The target is an SgcJ/EcaC family oxidoreductase.

Target sequence: MRTSLLFATMLLTVGVARSQTAADSAAVLATLDSWNRGWAETDAELAVESYAEDADWTNAFGDRFQGRAALLDGLEFIFGLGFVMAGDSGANEFEDLTFLTPDVALLRSKLVRAGQQRSTGESMPDRHIHHLRVLERRAGRWQIVSHLISQAHEKR

Starting nanobody, numbered sequentially along the chain: EVQLVESGGGLVQAGGSLRLSCAASGFTLSSRISTWYRQAPGKEREWVAAILSSGSTLYADSVKGRFTISRDNSKNTVYLQMNSLKPEDTAVYYCNVRPKSSRRKGNDYWGQGTQVTVSS

Here is the predicted structure of the unmutated complex.
């Protein structure tokens, strides 16, 4: 009687704690690229390319879109508003990247939007806009999972 | 033939209500962005409410809490319920419908407008 013991070799993946890398920092910063190009090109599909399917997004007016599909839908509306897309978007004044874990990052940035118009056609004052993005590494890919936009108000 | 036909405008006293309709023919609304615009005499046309292809709704600050946009896909019609109307709401109201995708620049469709007049 031959008893074949099949030892299922349990691959003990000793979980090597993953360390962040320069490539991680570069990949996180690159998520801004599709957003920036999408806005410049009025391409909503490009703008949301780096967002997770379950991402949430909130603008400076308190509009909230839950999920990448809803954000895409909202940006297609926004990009159709010619007055919103008027004016210049300067470079980010800063980009502040912090890793909370090797797979979770916060990205803070600030920019100024100039030359925009109201829906009435009136010129808007410069808008000082802060972005907070939370990013997560999922299946080897960095994705934005939460994005909050705030506009600085003038103190008077 | 592609058409958008607005109806439901009229004269109403301040504090009153109206319901505008925008009936579409020649295409379906269900995968498109529908937006109500208005234009008062001597002013630029401005958006007031939108219903997105997802069903999400957006409102201009001037109408939040007073206006409600909705879509009935079985009737291929978008509605604007306007409550607590003010003289400042006096305008021609236009229905606009656009493709959902910005990568394909499809045609915007516009209705001819319906007059809303709010007396004080």
């Amino acid at each position: 009687m031959r008893t074949s013991l099949l030892f299922a070799t349990m691959l003990l993946t000793v979980g090597v704690a993953r360390s962040q890398t320069a490539a991680d920092s570069a990949a996180v910063l690159a998520t801004l690229d599709s957003w920036n190009r999408g806005w410049a090109e009025t391409d909503a599909e490009l703008a949301v390319e780096s967002y997770a399917e379950d991402a949430d997004w909130t603008n400076a007016f308190g509009d909230r879109f839950q999920g990448r599909a809803a954000l895409l839908d909202g940006l297609e509306f926004i990009f159709g508003l010619g007055f919103v897309m008027a004016g210049d978007s300067g470079a980010n004044e800063f980009e502040d990247l912090t890793f909370l874990t090797p797979d979770v990052a916060l990205l803070r940035s600030k920019l100024v939007r100039a030359g925009q118009q109201r829906s009435t056609g009136e010129s808007m004052p410069d808008r000082h806009i802060h972005h907070l993005r939370v990013l997560e590494r999922r299946a080897g890919r960095w994705q934005i999972v939460s994005h909050l936009i705030s506009q600085a108000h003038e103190k008077r | 033939e592609v058409q958008l036909v607005e109806s439901g405008g009229g004269l109403v006293q301040a504090g009153g209500s109206l319901r505008l309709s925008c009936a579409a023919s020649g295409f379906t609304l269900s995968s498109r962005i529908s937006t109500w615009y208005r234009q008062a005499p001597g002013k630029e046309r401005e958006w007031v409410a939108a219903i997105l292809s997802s069903g999400s709704t957006l409102y201009a600050d001037s109408v939040k809490g007073r206006f409600t946009i909705s879509r009935d896909n079985s009737k291929n019609t978008v509605y604007l319920q306007m409550n607590s109307l003010k003289p400042e709401d006096t305008a021609v109201y236009y229905c606009n419908v656009r493709p959902k995708s910005s990568r394909r620049k499809g045609n915007d469709y516009w209705g001819q407008g319906t007059q809303v007049t709010v007396s004080s």

All structures and changes in binding described here come from computation, and none has been checked by experiment.

## Mutant 1: S54T and S101E

With the starting nanobody as the template, what follows from S54->T/S101->E, one replacement in CDR2 and one in CDR3?

Prediction: binding is essentially unchanged. Threonine keeps serine's hydroxyl, so binder T54 preserves the backbone and side-chain hydrogen bonds to target D73 and also rests against that residue. Binder E101 gives up the backbone hydrogen bond that serine makes to target E76, and its neighbor S102 loses a bond to the backbone of target A44. A gain and a loss may be cancelling, or both may be small. The template stays as it is.

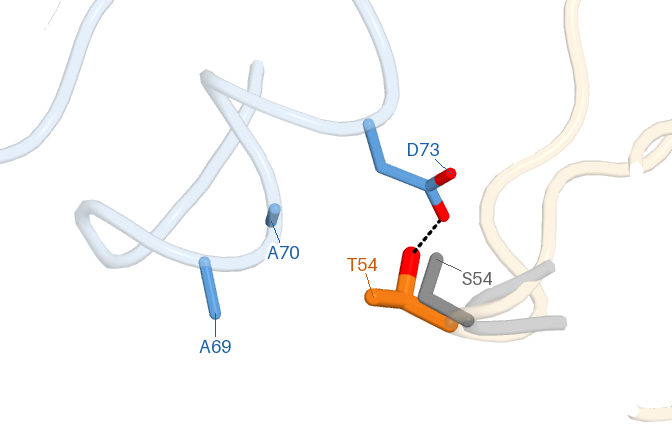
S54->T near target A69, A70 and D73, with the old side chain in gray, the new one in orange and target residues in blue. Here and below, any dashes link polar atoms that lie close in one sampled model; the discussion ignores those that don't recur across predictions.

## Mutant 2: A50L and L58N

How does the binder respond to A50->L/L58->N, both in CDR2?

Prediction: it binds far more weakly. In the template, binder A50 touches target F77, while binder L58 lies across target D63, F65 and F77. The mutant cannot be placed on the target reliably, so its contacts are unknown. Leucine may be too large for the space at 50, and a polar asparagine is probably a poor cover for aromatic rings, but the two effects cannot be separated. Neither replacement is kept.

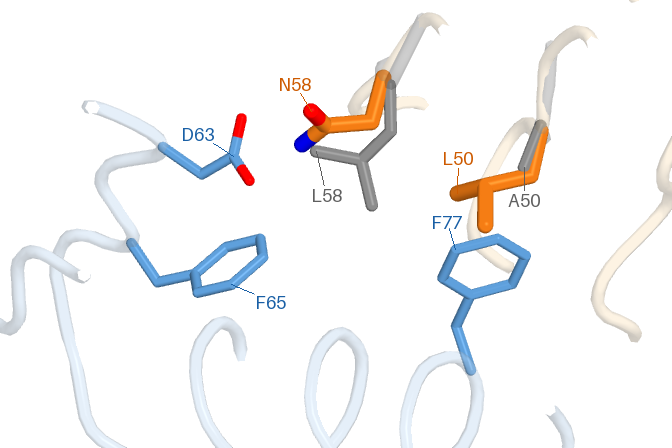
L58->N and A50->L overlaid on the template's pose, beside target D63, F65 and F77.

## Mutant 3: S54E and L58F

What does the calculation make of S54->E/L58->F in CDR2?

Prediction: the pair is disfavored. Binder F58 reaches the same target residues as leucine, namely D63, F65 and F77. At binder position 54, the hydrogen bonds to target D73 disappear, and the glutamate puts a negative charge close to that aspartate. Repulsion in place of hydrogen bonding is the likelier cause, although a cost from the bulkier ring cannot be excluded. The template is unchanged.

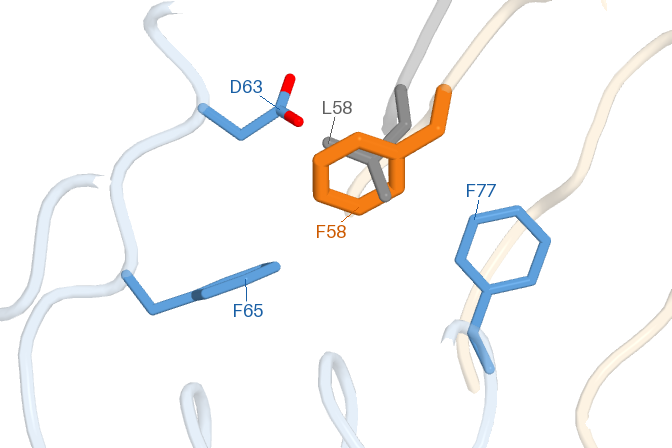
L58->F with target D63, F65 and F77.

## Mutant 4: A50M and S101H

Where does A50->M/S101->H, spanning CDR2 and CDR3, leave the design?

Prediction: binding is weaker. The template has binder A50 against target F77 and the backbone of binder S101 bonded to target E76, but the mutant has no dependable pose to compare with it. Both larger side chains tried at 50 now come with an uncertain placement, which suggests little room beside F77. Histidine could also be responsible. Both replacements are dropped.

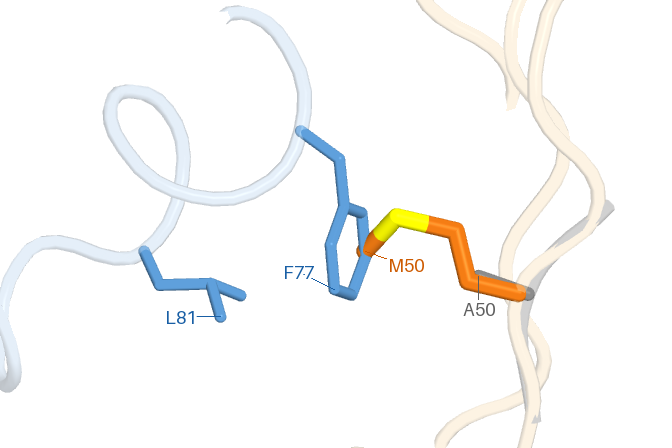
A50->M superimposed on the template's pose, near target F77 and L81.

## Mutant 5: L52E and S53D

Suppose the adjacent CDR2 residues become acidic, as L52->E/S53->D. What is the effect?

Prediction: the effect is strongly negative. Binder L52 normally nestles among target F65, D73 and F77, and binder S53 hydrogen bonds to D73. The calculation finds no trustworthy arrangement for the mutant. From the template's geometry, we can infer that the new carboxylates would crowd an acidic target residue while removing a nonpolar partner from the phenylalanines. The template stands.

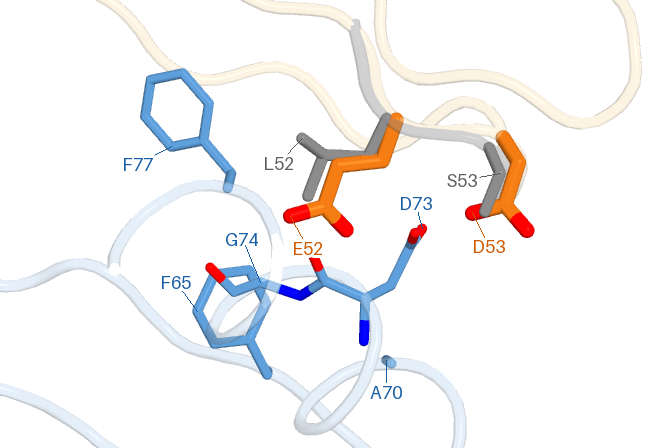
L52->E and S53->D set onto the template's pose, with target F65, A70, D73, G74 and F77.

## Mutant 6: R98L and S101T

How does CDR3 fare with R98->L/S101->T?

Prediction: this is a poorer binder. Binder R98 donates a hydrogen bond to the backbone of target E76, which a leucine side chain cannot do. Neither L98 nor T101 stays in contact with the target. The losses extend along the loop, as binder S102 lets go of target A44 and binder R103 loses its salt bridge and packing with target E45. The original residues may therefore help hold CDR3 in position, and both are retained.

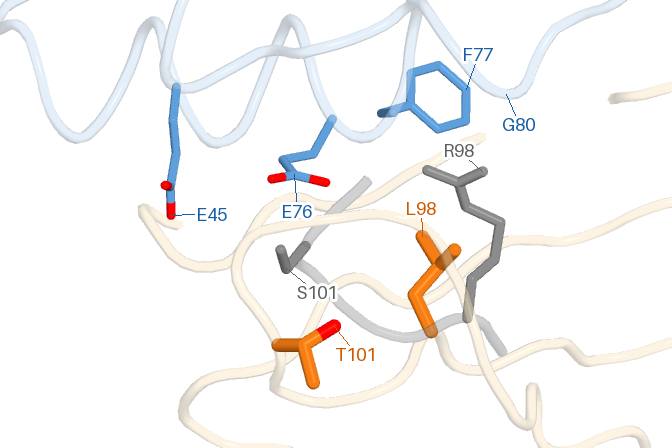
R98->L and S101->T near target E45, E76, F77 and G80.

## Mutant 7: L52Y and S54T

What happens when CDR2 carries L52->Y/S54->T?

Prediction: binding is much weaker. The mutant's position on the target is too uncertain to tell what becomes of binder L52's packing or binder S54's hydrogen bonds. Since T54 keeps its bonds to target D73 in mutant 1, suspicion falls on the tyrosine. Its large, rigid ring may not fit where leucine sits among target F65, D73 and F77. Nothing is carried forward.

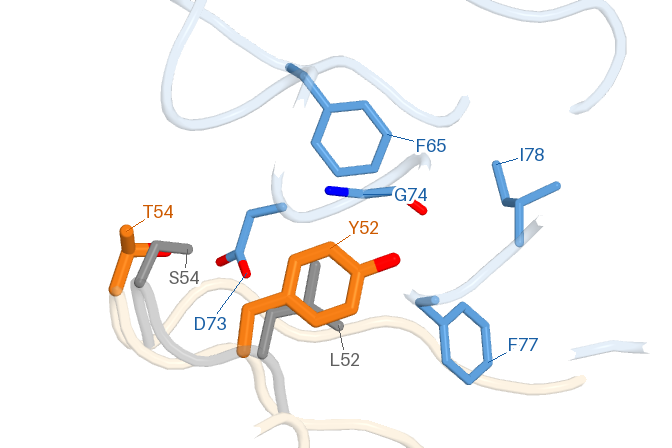
L52->Y and S54->T overlaid on the template's pose, with target F65, D73, G74, F77 and I78.

## Mutant 8: S53R and K105P

What should we expect from S53->R/K105->P, in CDR2 and CDR3 respectively?

Prediction: the mutant binds more tightly. Binder R53 keeps the backbone hydrogen bond to target D73, trades serine's side-chain bond for a salt bridge, and lies against target E76. A long, positive side chain is a natural match for this acidic helix face. Elsewhere, binder S102 gains a hydrogen bond to E76, while binder L58 loses touch with target D63.

Binder position 105 has no lasting target contact as either lysine or proline. Arginine offers the more direct explanation, but proline might help by stiffening CDR3. Both replacements enter the new template.

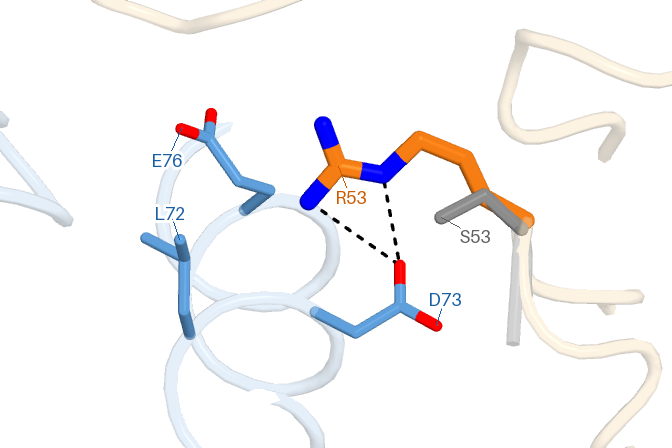
S53->R beside target L72, D73 and E76.

## Mutant 9: L58R and S102N

On this template, what comes of L58->R/S102->N, again in CDR2 and CDR3?

Prediction: the calculation disfavors it. Binder R58 forms a salt bridge with target D63 and touches F65 and F77, and binder R53 adds a salt bridge to target E76. However, binder S102 hydrogen bonds to E76 and to the backbones of target T42 and A44, whereas N102 merely leans on E76. Binder S54 also loses its side-chain bond to target D73. The new charge pairs apparently do not repay the lost hydrogen bonds, and the template remains mutant 8.

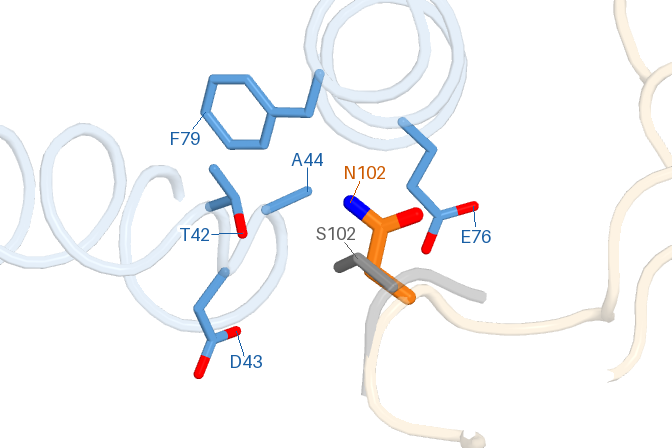
S102->N among target T42, D43, A44, E76 and F79.

## Mutant 10: I33L and L52Q

How does I33->L/L52->Q, pairing CDR1 with CDR2, affect the design?

Prediction: it is a far poorer binder. In the template, binder I33 contacts target E76 and F77, and binder L52 contacts target D73 and F77. No convincing complex emerges for the mutant. Glutamate, tyrosine and glutamine at 52 have each accompanied a large drop, suggesting that this site needs leucine's shape and nonpolar character. The altered branching at 33 may contribute too. Neither replacement is adopted.

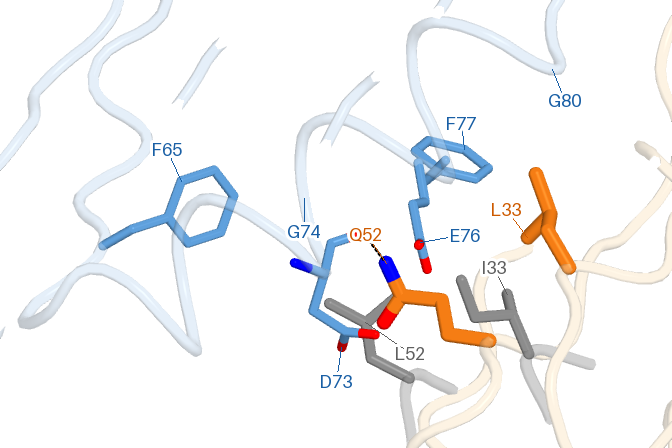
L52->Q and I33->L superimposed on the template's pose, with target F65, D73, G74, E76, F77 and G80.

## Mutant 11: R53N and R103K

What if an arginine in each of CDR2 and CDR3 is exchanged, as R53->N/R103->K?

Prediction: the effect on binding is negative. Binder N53 keeps the backbone bond to target D73 but cannot form the salt bridge. Binder R103 pairs with both target D43 and E45, whereas K103 pairs only with D43, perhaps because lysine lacks arginine's broad charged tip. Binder S102 also loses its bonds to target T42 and A44. New packing by binder E46, L52 and L58, against target S119, F65 and D63 respectively, does not appear to compensate. Both arginines stay.

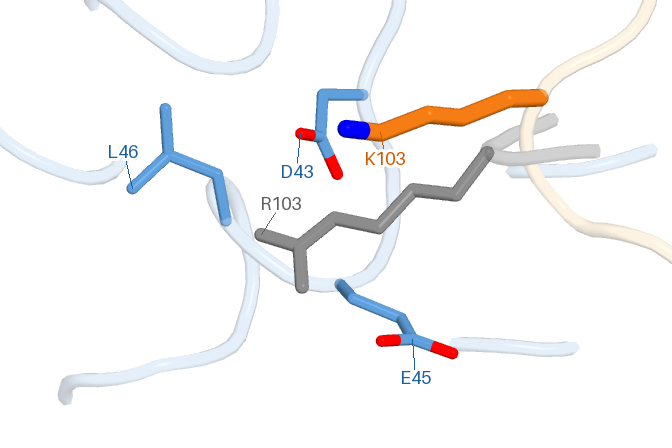
R103->K near target D43, E45 and L46.

## Mutant 12: S54T and S56I

What results from S54->T/S56->I within CDR2?

Prediction: binding is stronger. Binder S56 has no persistent contact with the target, but I56 reaches target F65 and A70, giving those nonpolar side chains a nonpolar partner. Binder T54 again preserves the hydrogen bonds to target D73 and adds packing against it. The pair thus extends the interface while keeping its polar anchors. Isoleucine plausibly supplies much of the gain, though it is not tested alone. This mutant becomes the template.

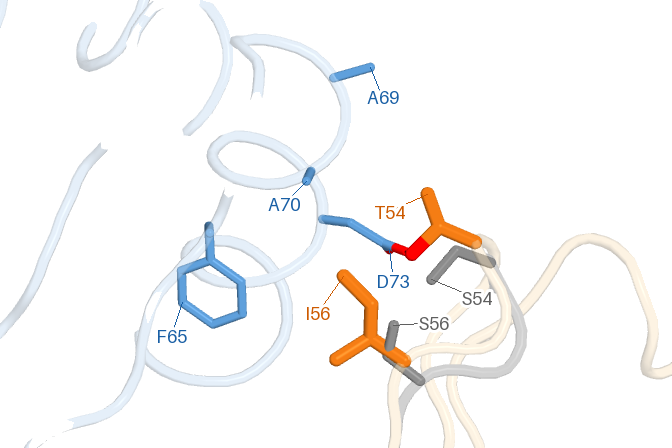
S54->T and S56->I with target F65, A69, A70 and D73.

## Mutant 13: T54S and S102I

How does T54->S/S102->I, which restores a serine in CDR2 and removes one from CDR3, compare with the template?

Prediction: it binds more weakly. Binder I102 fits against target T42, E76 and F79 and keeps its backbone bond to E76, but the hydroxyl's bonds to T42, A44 and E76 are gone. Binder R103 also parts from target E45. In CDR2, S54 still bonds to target D73 without threonine's packing, and I56 loses contact with target A70. Either replacement could matter, but together with mutant 9 this suggests that position 102 needs a small hydrogen-bonding side chain. Neither is kept.

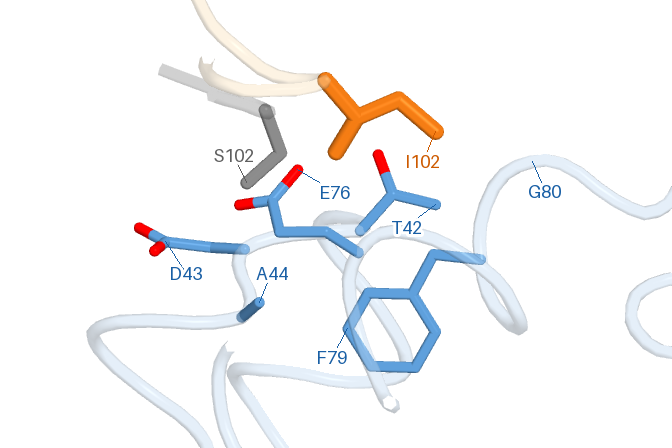
S102->I among target T42, D43, A44, E76, F79 and G80.

## Mutant 14: S101Y and R103N

What is the consequence of S101->Y/R103->N in CDR3?

Prediction: this pair is disfavored. Neutral binder N103 only grazes target E45, giving up arginine's salt bridges to D43 and E45. Binder S101 just brushes target E45 and E76 in this template, and Y101 finds no lasting contact. Between them, binder S102 loses its bonds to target T42 and A44 and its backbone bond to E76. The loop probably loosens its hold on this acidic patch, and the template is retained.

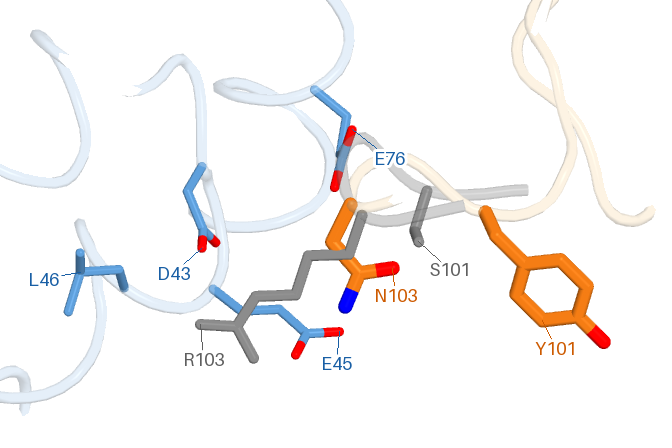
R103->N and S101->Y near target D43, E45, L46 and E76.

## Mutant 15: R53F and I56P

What does R53->F/I56->P in CDR2 do to binding?

Prediction: binding weakens. Binder F53 retains the backbone hydrogen bond to target D73 but loses the salt bridge and packing there. Binder P56 still touches target F65 but no longer reaches A70. Binder L52, T54 and L58 pick up contacts with target F65, A70 and D63 respectively, apparently too little to offset the losses. As in mutant 11, the decline is consistent with a preference for positive charge at 53, although proline may also disturb the loop. The template does not change.

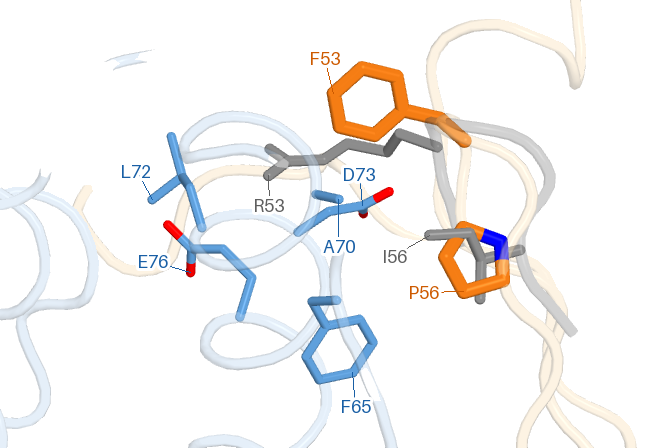
R53->F and I56->P with target F65, A70, L72, D73 and E76.

## What the target asks of a binder

The best design is mutant 12, which differs from the start by S53->R/S54->T/S56->I/K105->P. It is predicted to bind far more tightly than the starting nanobody, and its modelled interface is of moderate confidence.

Final sequence: EVQLVESGGGLVQAGGSLRLSCAASGFTLSSRISTWYRQAPGKEREWVAAILRTGITLYADSVKGRFTISRDNSKNTVYLQMNSLKPEDTAVYYCNVRPKSSRRPGNDYWGQGTQVTVSS

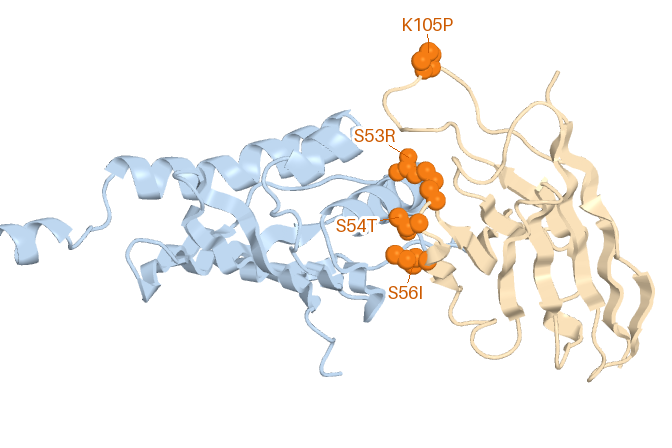
The whole final complex, with the target in pale blue, the binder in pale orange and the side chains that differ from the start as orange spheres.

The predictions favor nonpolar cover for the target's aromatic residues. Target F77 is surrounded by binder I33, W47, A50, L52 and L58, with framework W47 also reaching target L81 and F83. Binder I56 and L58 cover target F65. Fit seems to matter here, with a small residue preferred at 50, leucine at 52 and a branched nonpolar side chain at 56.

For the acidic residues nearby, the predictions favor arginines and small hydroxyl groups. Target D73 takes a salt bridge from binder R53 and hydrogen bonds from binder T54. In CDR3, R98 bonds to the backbone of target E76, S102 links target T42, A44 and E76, and R103 pairs with target D43 and E45.

Because every replacement is tested with a partner, the cautions for single positions are inferences. The calculations argue against negative charge near target D73, extra bulk at binder 50, polar or aromatic residues at 52, and removing the arginines at 53, 98 and 103. They show no benefit from replacing binder S101, and they disfavor trading the hydrogen bonds of S102 for packing alone.